Redesigning an antibody against a DUF4351 protein

The target is a DUF4351 domain-containing protein from Chromatiaceae: MPRAGDVKGKAEGKAESLKRLLVRRFGPLPVWAMQRIGAAPVAQLDAWLDGILDAQSVEELIGGDEG

The starting binder is an antibody Fv: VH: QVQLQQSGAELVKPGASVKLSCKASGYSFTHVLMNWVRQRPEQGLEWIGWIFPSKGKTQYNEKFKGKATLTTDTSSSTAYMQLSRLTSEDSAVYFCAREDLDGALYYWGQGTLVTVSA VL: DIVMTQSPATLSVTPGDRVSLSCRASQSVYEFLHWYQQKSHESPRLLIKYASTLESGIPSRFSGSGSGSDFTLSINSVEPEDVGVYYCQNLRGFRWTFGAGTKLELK

Predicted starting complex, target first:
Amino acid sequence: MPRAGDVKGKAEGKAESLKRLLVRRFGPLPVWAMQRIGAAPVAQLDAWLDGILDAQSVEELIGGDEG
Amino acid sequence: QVQLQQSGAELVKPGASVKLSCKASGYSFTHVLMNWVRQRPEQGLEWIGWIFPSKGKTQYNEKFKGKATLTTDTSSSTAYMQLSRLTSEDSAVYFCAREDLDGALYYWGQGTLVTVSA
Amino acid sequence: DIVMTQSPATLSVTPGDRVSLSCRASQSVYEFLHWYQQKSHESPRLLIKYASTLESGIPSRFSGSGSGSDFTLSINSVEPEDVGVYYCQNLRGFRWTFGAGTKLELK
């Protein structure tokens, strides 16, 4: 069984990649976006990475409501 | 492990079209962009455009819109660039280069020389 | 599009010299700037990522600095093998522009 550190480390790497791509496309990220990306599981990060070329804003891509 | 093998040199006449290929091996990323870059004799690098193979989405330098058309064949891991209405100004070496997640062009093909001569 | 201006166009050096190559962007590209080296008859090679991160396998005499719109590539002791053309590349916004290059040649 993978240890919790292994799963968290993979998510952290993807989160850094996603942040760079978002800044590269849209400019500096607001605090809410940084926090949301930092807390996201791998599956969510992968989904956001898949959509980054089609999104028109940070809000459109990762600004989901949580209700 | 990624290697980009480009098609051989082309000698063509003005007004013709040519289709260059770039075969990738070691394909493993869904977030990879294939870029094309022109270098005319004794001149610098000019970005032509990129293609996102899984969706066919493209982006072109305005200078090359109408001149270059980028496509892929994912079953053969091959990217293509068609250049149309060639003139002597299009004589150059054309590179393919693969961008990975960090936006860097780590992997460059060897280049394809296109010579347009009457 | 963002224009990348490199200076000088040509730099003649003697082995052992410390040199600096300038790259300026017409508007901020933050840290989204890469440096490439192209030796005669070769494909370009990535040297530095994100303005300052040295690529694996590149000699430590190379370094990069700057952010925003002003960037510098430095070679602290030029070797004869460093002859070639150096290009900066903007990658902001998924639209790429290269500088015209700085040719480094031996005096």

The site is mostly helical. One stretch of the target carries basic K14, R20, R24 and R25 alongside nonpolar L21 and V23, then enters a loop at G27 and P28. Another mixes acidic D46, D50 and D54 with nonpolar L49, I52 and L53.

Antibody residues are marked HC (heavy chain) or LC (light chain) and numbered sequentially along each chain; unmarked residues are the target's. All structures and binding changes here are computed predictions, with nothing measured. The starting design is the first running best.

Problem: What happens when HC E99->F puts an aromatic ring in place of an acid in CDR-H3?

Solution: The candidate ranks worse. HC E99 forms a salt bridge with target R24, which phenylalanine cannot do. The variant has no reliable pose, so blaming the lost charge pair is an inference.

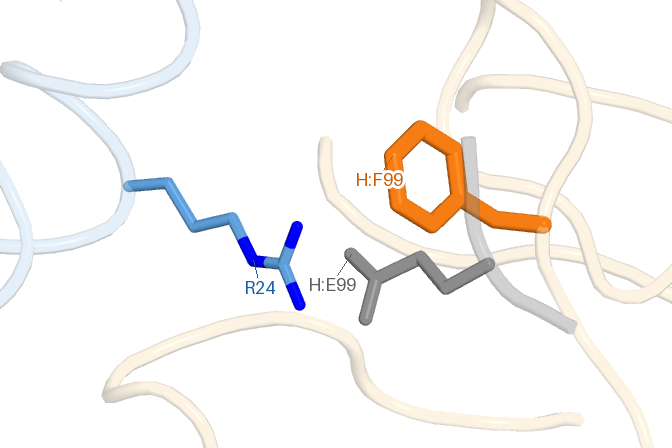
HC E99->F near target R24, laid onto the earlier pose, with the old side chain gray, the new one orange and the target's residues blue. Throughout, dashed lines are the polar contacts of just the one model drawn; only those that persist from model to model count as bonds in the text.

Problem: How do LC F32->M in CDR-L1 and LC R92->Q in CDR-L3 fare together?

Solution: They rank worse. LC F32 lies against target R20, V23 and R24, while LC R92 only grazes R24. Losing the broad ring may be the cost, but the swaps come together and the new pose is uncertain.

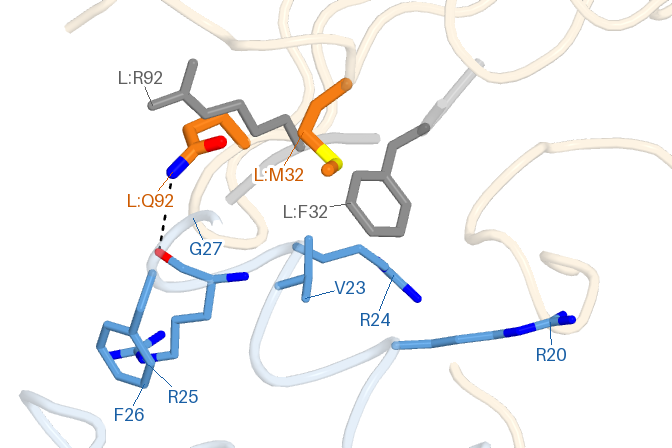
LC F32->M and LC R92->Q with target R20 and V23 through G27.

Problem: What about replacing two CDR-H2 lysines, with HC K55->P and HC K57->S?

Solution: This ranks worse, so the starting design stays. HC K55 hydrogen-bonds to the backbone of target D50 and pairs with D54, and HC K57 rests on L53. Proline and serine lack lysine's reach and charge, which plausibly matters beside these acids, though the variant cannot be placed with confidence.

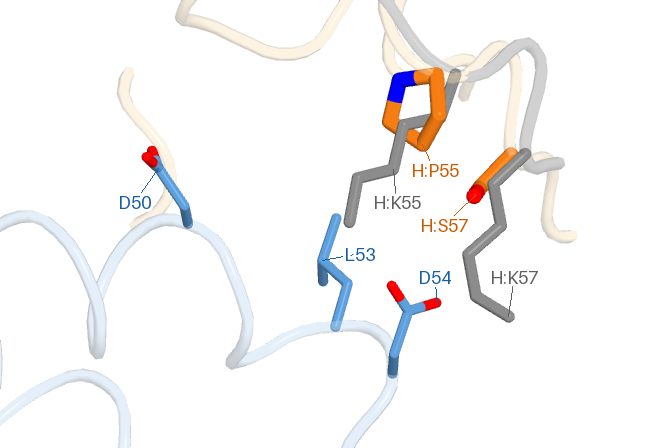
HC K55->P and HC K57->S laid onto the earlier pose, with target D50, L53 and D54.

Problem: What comes of HC A104->D in CDR-H3 with LC G93->N in CDR-L3?

Solution: The candidate ranks far better and becomes the running best. HC A104 has no lasting contact, whereas the aspartate forms a salt bridge with target R20. LC N93 keeps glycine's backbone hydrogen bond to R24 and adds a hydrogen bond to R25. Elsewhere, HC K57 settles against D54 and LC W96 leaves R24. Both swaps give an arginine a polar partner, so either or both could explain the gain.

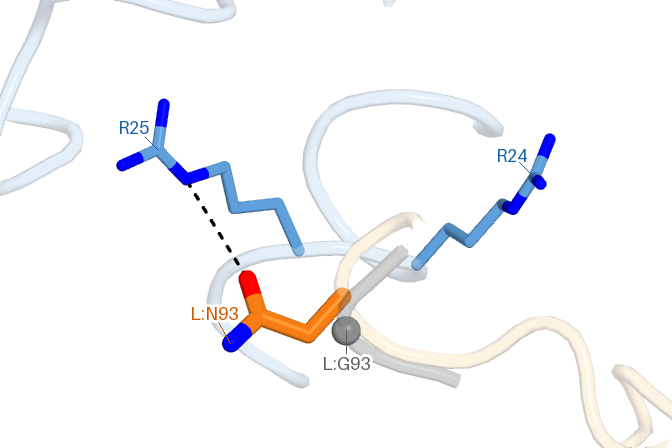
LC G93->N with target R24 and R25.

Problem: Where does the combination of HC F52->Y, HC L105->S and LC L91->D land?

Solution: It ranks better, and all three swaps carry forward. In CDR-L3, LC D91 retains leucine's packing and backbone hydrogen bond with target R24 while adding a salt bridge. HC Y52 in CDR-H2 covers L53 as phenylalanine does, and neither residue at HC 105 in CDR-H3 holds a contact. HC K57 stops packing against D54. The new charge pair is the likeliest contributor, but it is not tested alone.

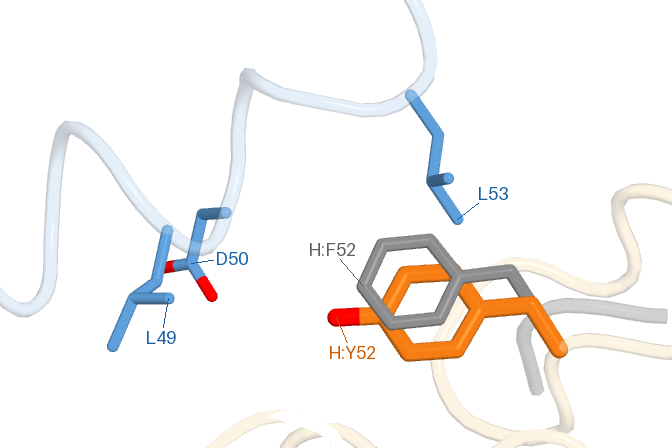
HC F52->Y with target L49, D50 and L53.

Problem: How does the design respond to LC F32->L, LC D91->H and LC F94->M?

Solution: It ranks far worse. LC F94 in CDR-L3 spans target L21, R24, R25 and L53, but methionine keeps only R25. LC L32 holds just R24, and LC H91 gives up the salt bridge and backbone bond to that arginine. The heavy chain also loses contacts with K14, L49 and D50, suggesting that the combined swaps disturb the whole fit.

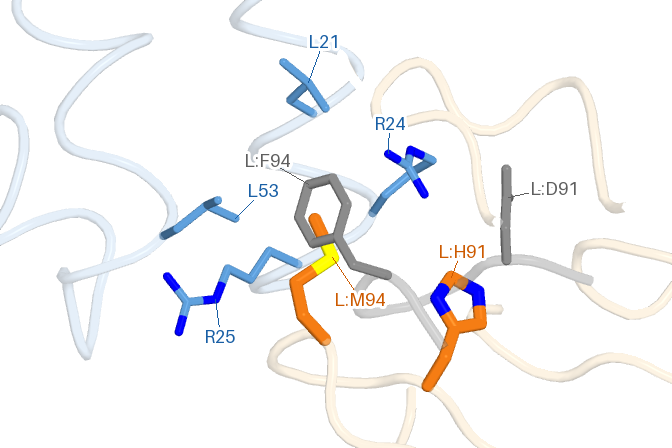
LC F94->M and LC D91->H with target L21, R24, R25 and L53.

Problem: What does LC F94->H do on its own?

Solution: This single swap ranks far worse. Histidine still meets target R24, R25 and L53, and even hydrogen-bonds to R24. However, it loses L21, and LC D91 loses its backbone bond to R24. A smaller, polar ring seems a poor substitute where leucines and the carbon stems of arginines offer a greasy surface.

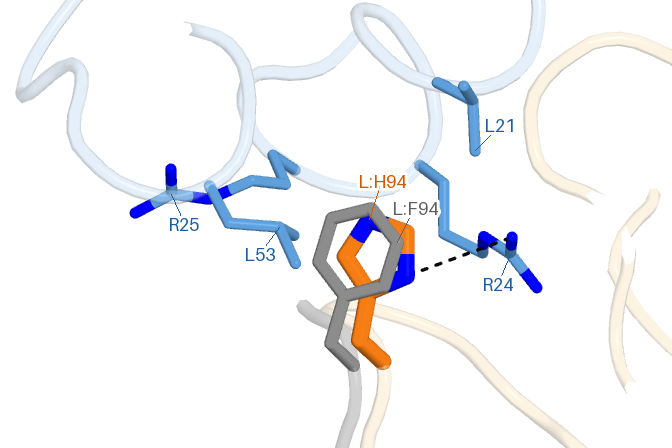
LC F94->H with target L21, R24, R25 and L53.

Problem: What follows from HC H31->L, HC K55->S and HC E99->Q?

Solution: The trio ranks worse. In CDR-H1, HC L31 touches target L49 and D50 but lacks histidine's hydrogen bond to D50. HC S55 lets go of D50 and D54, and neutral HC Q99 merely brushes R24. That arginine gains a hydrogen bond from LC Y50 but loses the one from the LC D91 backbone. The missing salt bridges are plausible culprits.

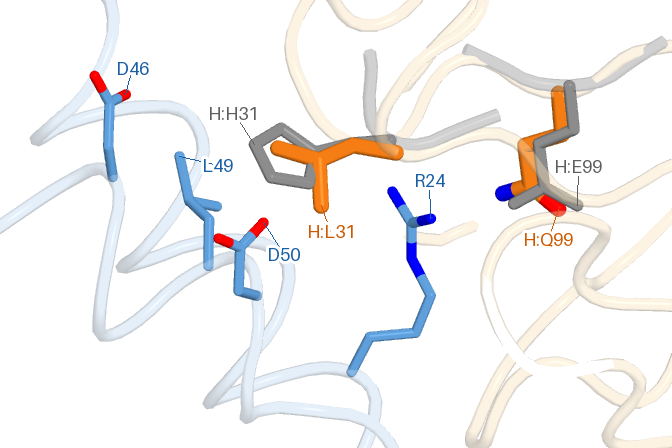
HC H31->L and HC E99->Q with target R24, D46, L49 and D50.

Problem: How does HC H31->R, a positive charge beside the target's acids, compare?

Solution: It ranks about the same and is not kept. Arginine stays against target L49, forms salt bridges with D46 and D50, and hydrogen-bonds to the D46 backbone. It also approaches positively charged K14, and that repulsion may cancel the benefit.

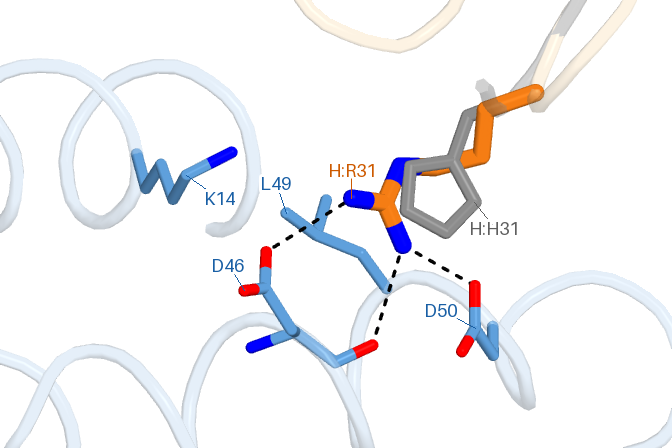
HC H31->R with target K14, D46, L49 and D50.

Problem: What is the effect of pairing LC F32->M with LC D91->F?

Solution: The pair ranks worse. Methionine keeps target V23 and R24 but misses R20. LC F91 preserves the packing and backbone bond with R24, without the salt bridge, and LC Y30 slips off G27. Thinner packing and the missing charge could each contribute.

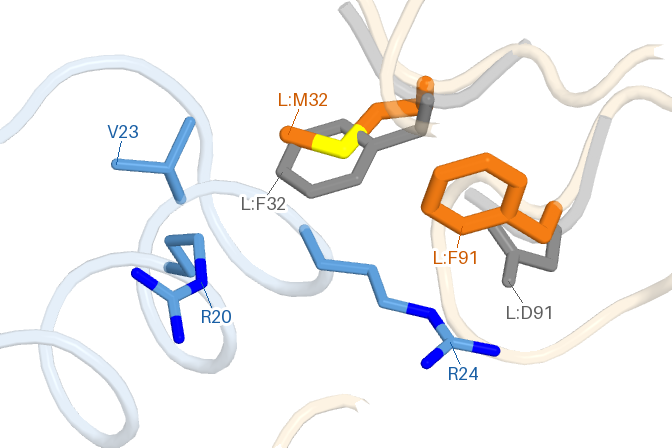
LC F32->M and LC D91->F with target R20, V23 and R24.

Problem: And HC K57->I together with LC Y30->W in CDR-L1?

Solution: The ranking hardly moves, and neither swap is kept. Tryptophan covers target G27 and P28 just as tyrosine does. In the running best, HC K57 lies on L53 and forms a salt bridge with D54, whereas isoleucine only skims D54. This lysine appears dispensable, unless the larger ring offsets its loss.

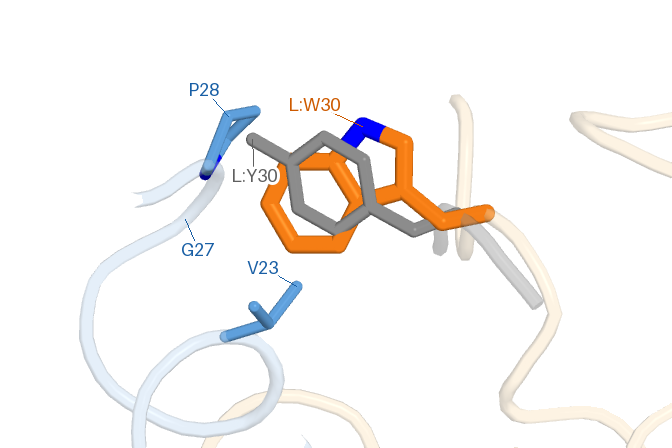
LC Y30->W with target V23, G27 and P28.

Problem: What happens when HC Y106->F removes a hydroxyl from CDR-H3?

Solution: The candidate ranks about level, so tyrosine stays. Its contact with target R24 is marginal, and phenylalanine makes no persistent contact, so there seems little to gain or lose.

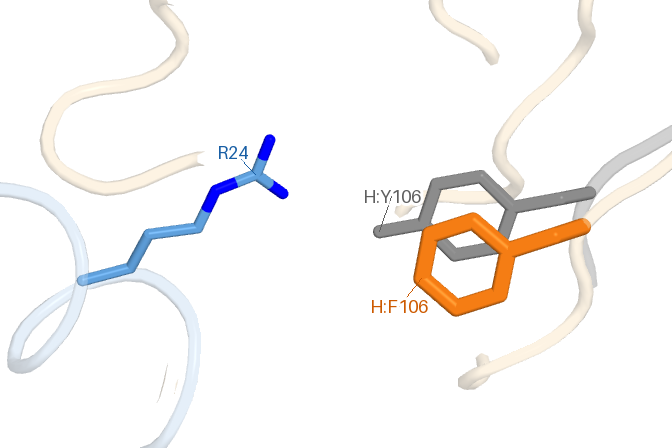
HC Y106->F with target R24.

Problem: How do HC L33->M in CDR-H1 and LC F94->Q perform?

Solution: They rank far worse. HC 33 remains at the fringe of target L53, now also grazing R24. LC Q94 keeps R24 but abandons L21, R25 and L53, and HC D104 loses its salt bridge with R20. Although two residues change, the result fits a need for phenylalanine's broad nonpolar face at LC 94.

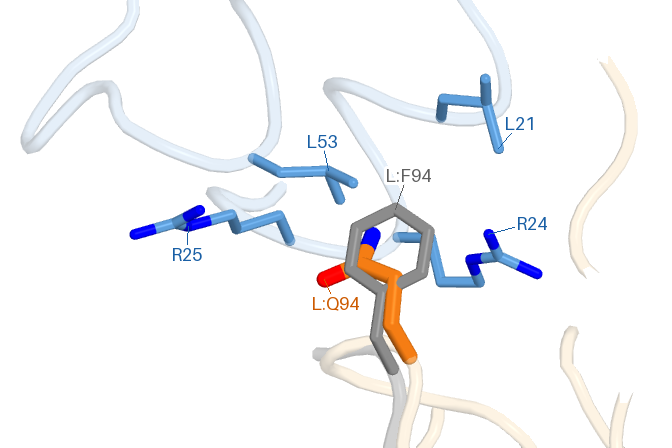
LC F94->Q with target L21, R24, R25 and L53.

Problem: What does HC H31->F do by itself?

Solution: It ranks better and joins the running best. Phenylalanine trades the hydrogen bond to target D50 for packing across D46, L49 and D50, while HC K55 gains a salt bridge with D50. A large neutral ring may suit this helix surface because it covers more than histidine or leucine without bringing arginine's charge near K14.

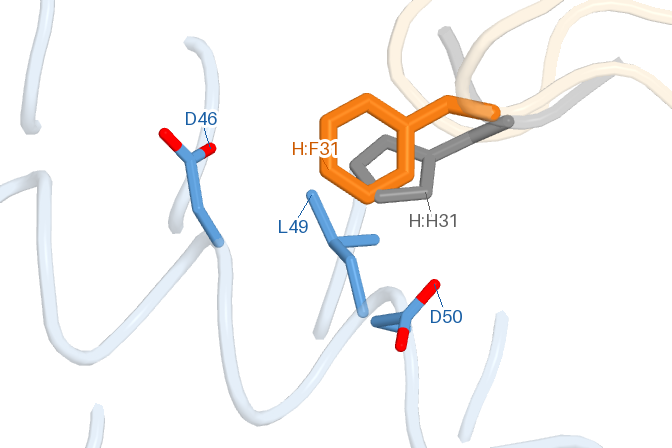
HC H31->F with target D46, L49 and D50.

Problem: What if HC L33->F adds one ring while HC Y52->N removes another?

Solution: The result ranks worse. HC F33 makes fuller contact with target L53, and HC N52 still touches it. But the hydrogen bond that HC Y52 makes to D50 in the running best disappears, as does HC F31's packing there. Those losses may outweigh the added contact.

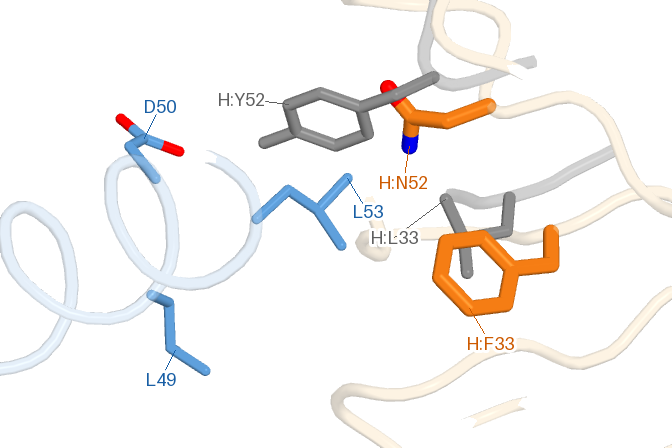
HC Y52->N and HC L33->F with target L49, D50 and L53.

Problem: Where do HC K57->P, HC L101->D and LC Y30->I leave the design?

Solution: It ranks worse, and the running best stands. HC P57 loses target L53 and D54, HC D101 in CDR-H3 gives up leucine's nonpolar contact with L21, and LC I30 leaves P28, only brushing V23 and G27. HC F31 shifts from D46, L49 and D50 onto L21, I52 and L53. That suggests a changed pose, for which no single swap can be blamed.

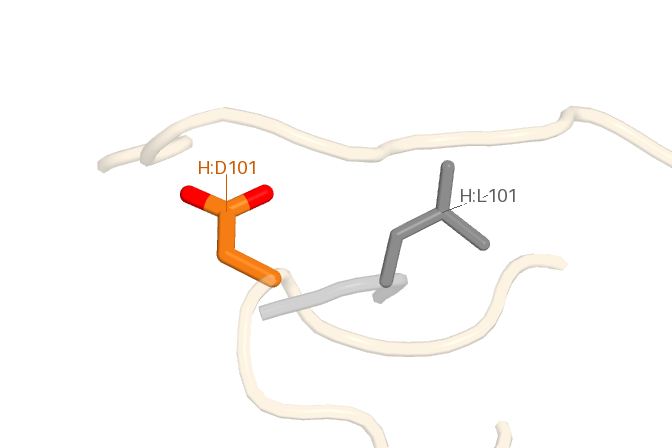
HC L101->D with the old binder laid onto the new pose and no target residue close enough to draw.

The overall best design carries HC H31->F, HC F52->Y, HC A104->D, HC L105->S, LC L91->D and LC G93->N. It ranks far better than the start, and its interface is predicted with moderate confidence.

Its sequence is: VH: QVQLQQSGAELVKPGASVKLSCKASGYSFTFVLMNWVRQRPEQGLEWIGWIYPSKGKTQYNEKFKGKATLTTDTSSSTAYMQLSRLTSEDSAVYFCAREDLDGDSYYWGQGTLVTVSA VL: DIVMTQSPATLSVTPGDRVSLSCRASQSVYEFLHWYQQKSHESPRLLIKYASTLESGIPSRFSGSGSGSDFTLSINSVEPEDVGVYYCQNDRNFRWTFGAGTKLELK

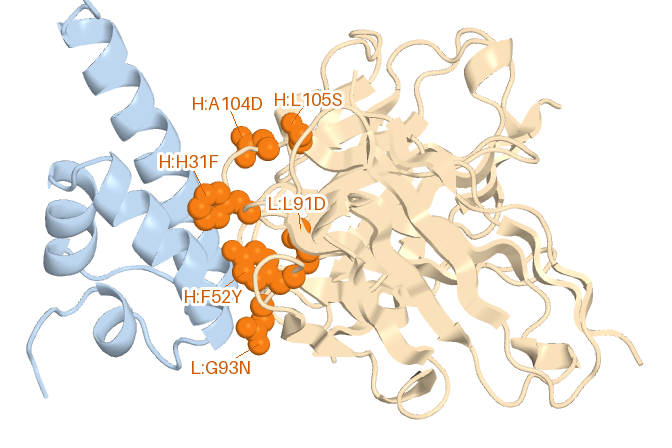
The final complex, with the target pale blue, the binder pale orange and side chains that differ from the start as orange spheres.

The predictions favor acids facing the target's basic stretch: HC E99 and LC D91 at R24, HC D104 at R20 and HC D102 at K14. Backbone hydrogen bonds from LC 91 and LC 93 also hold R24. On the acidic side, they favor lysine at HC 55 for D50 and D54, while HC 57 looks less demanding.

They also favor aromatic rings over the helices. The clearest cases are LC F94, which links L21, R24 and R25 to L53, and HC F31 across D46, L49 and D50. Support for LC F32 on R20, V23 and R24, and for HC Y52 at D50 and L53, comes only from combined swaps.

By these predictions, the things to avoid are a polar or flexible replacement for LC F94, neutralizing the acids around R24, and shortening HC K55. An added salt bridge may also bring no gain when it places a charge beside a like charge on the target.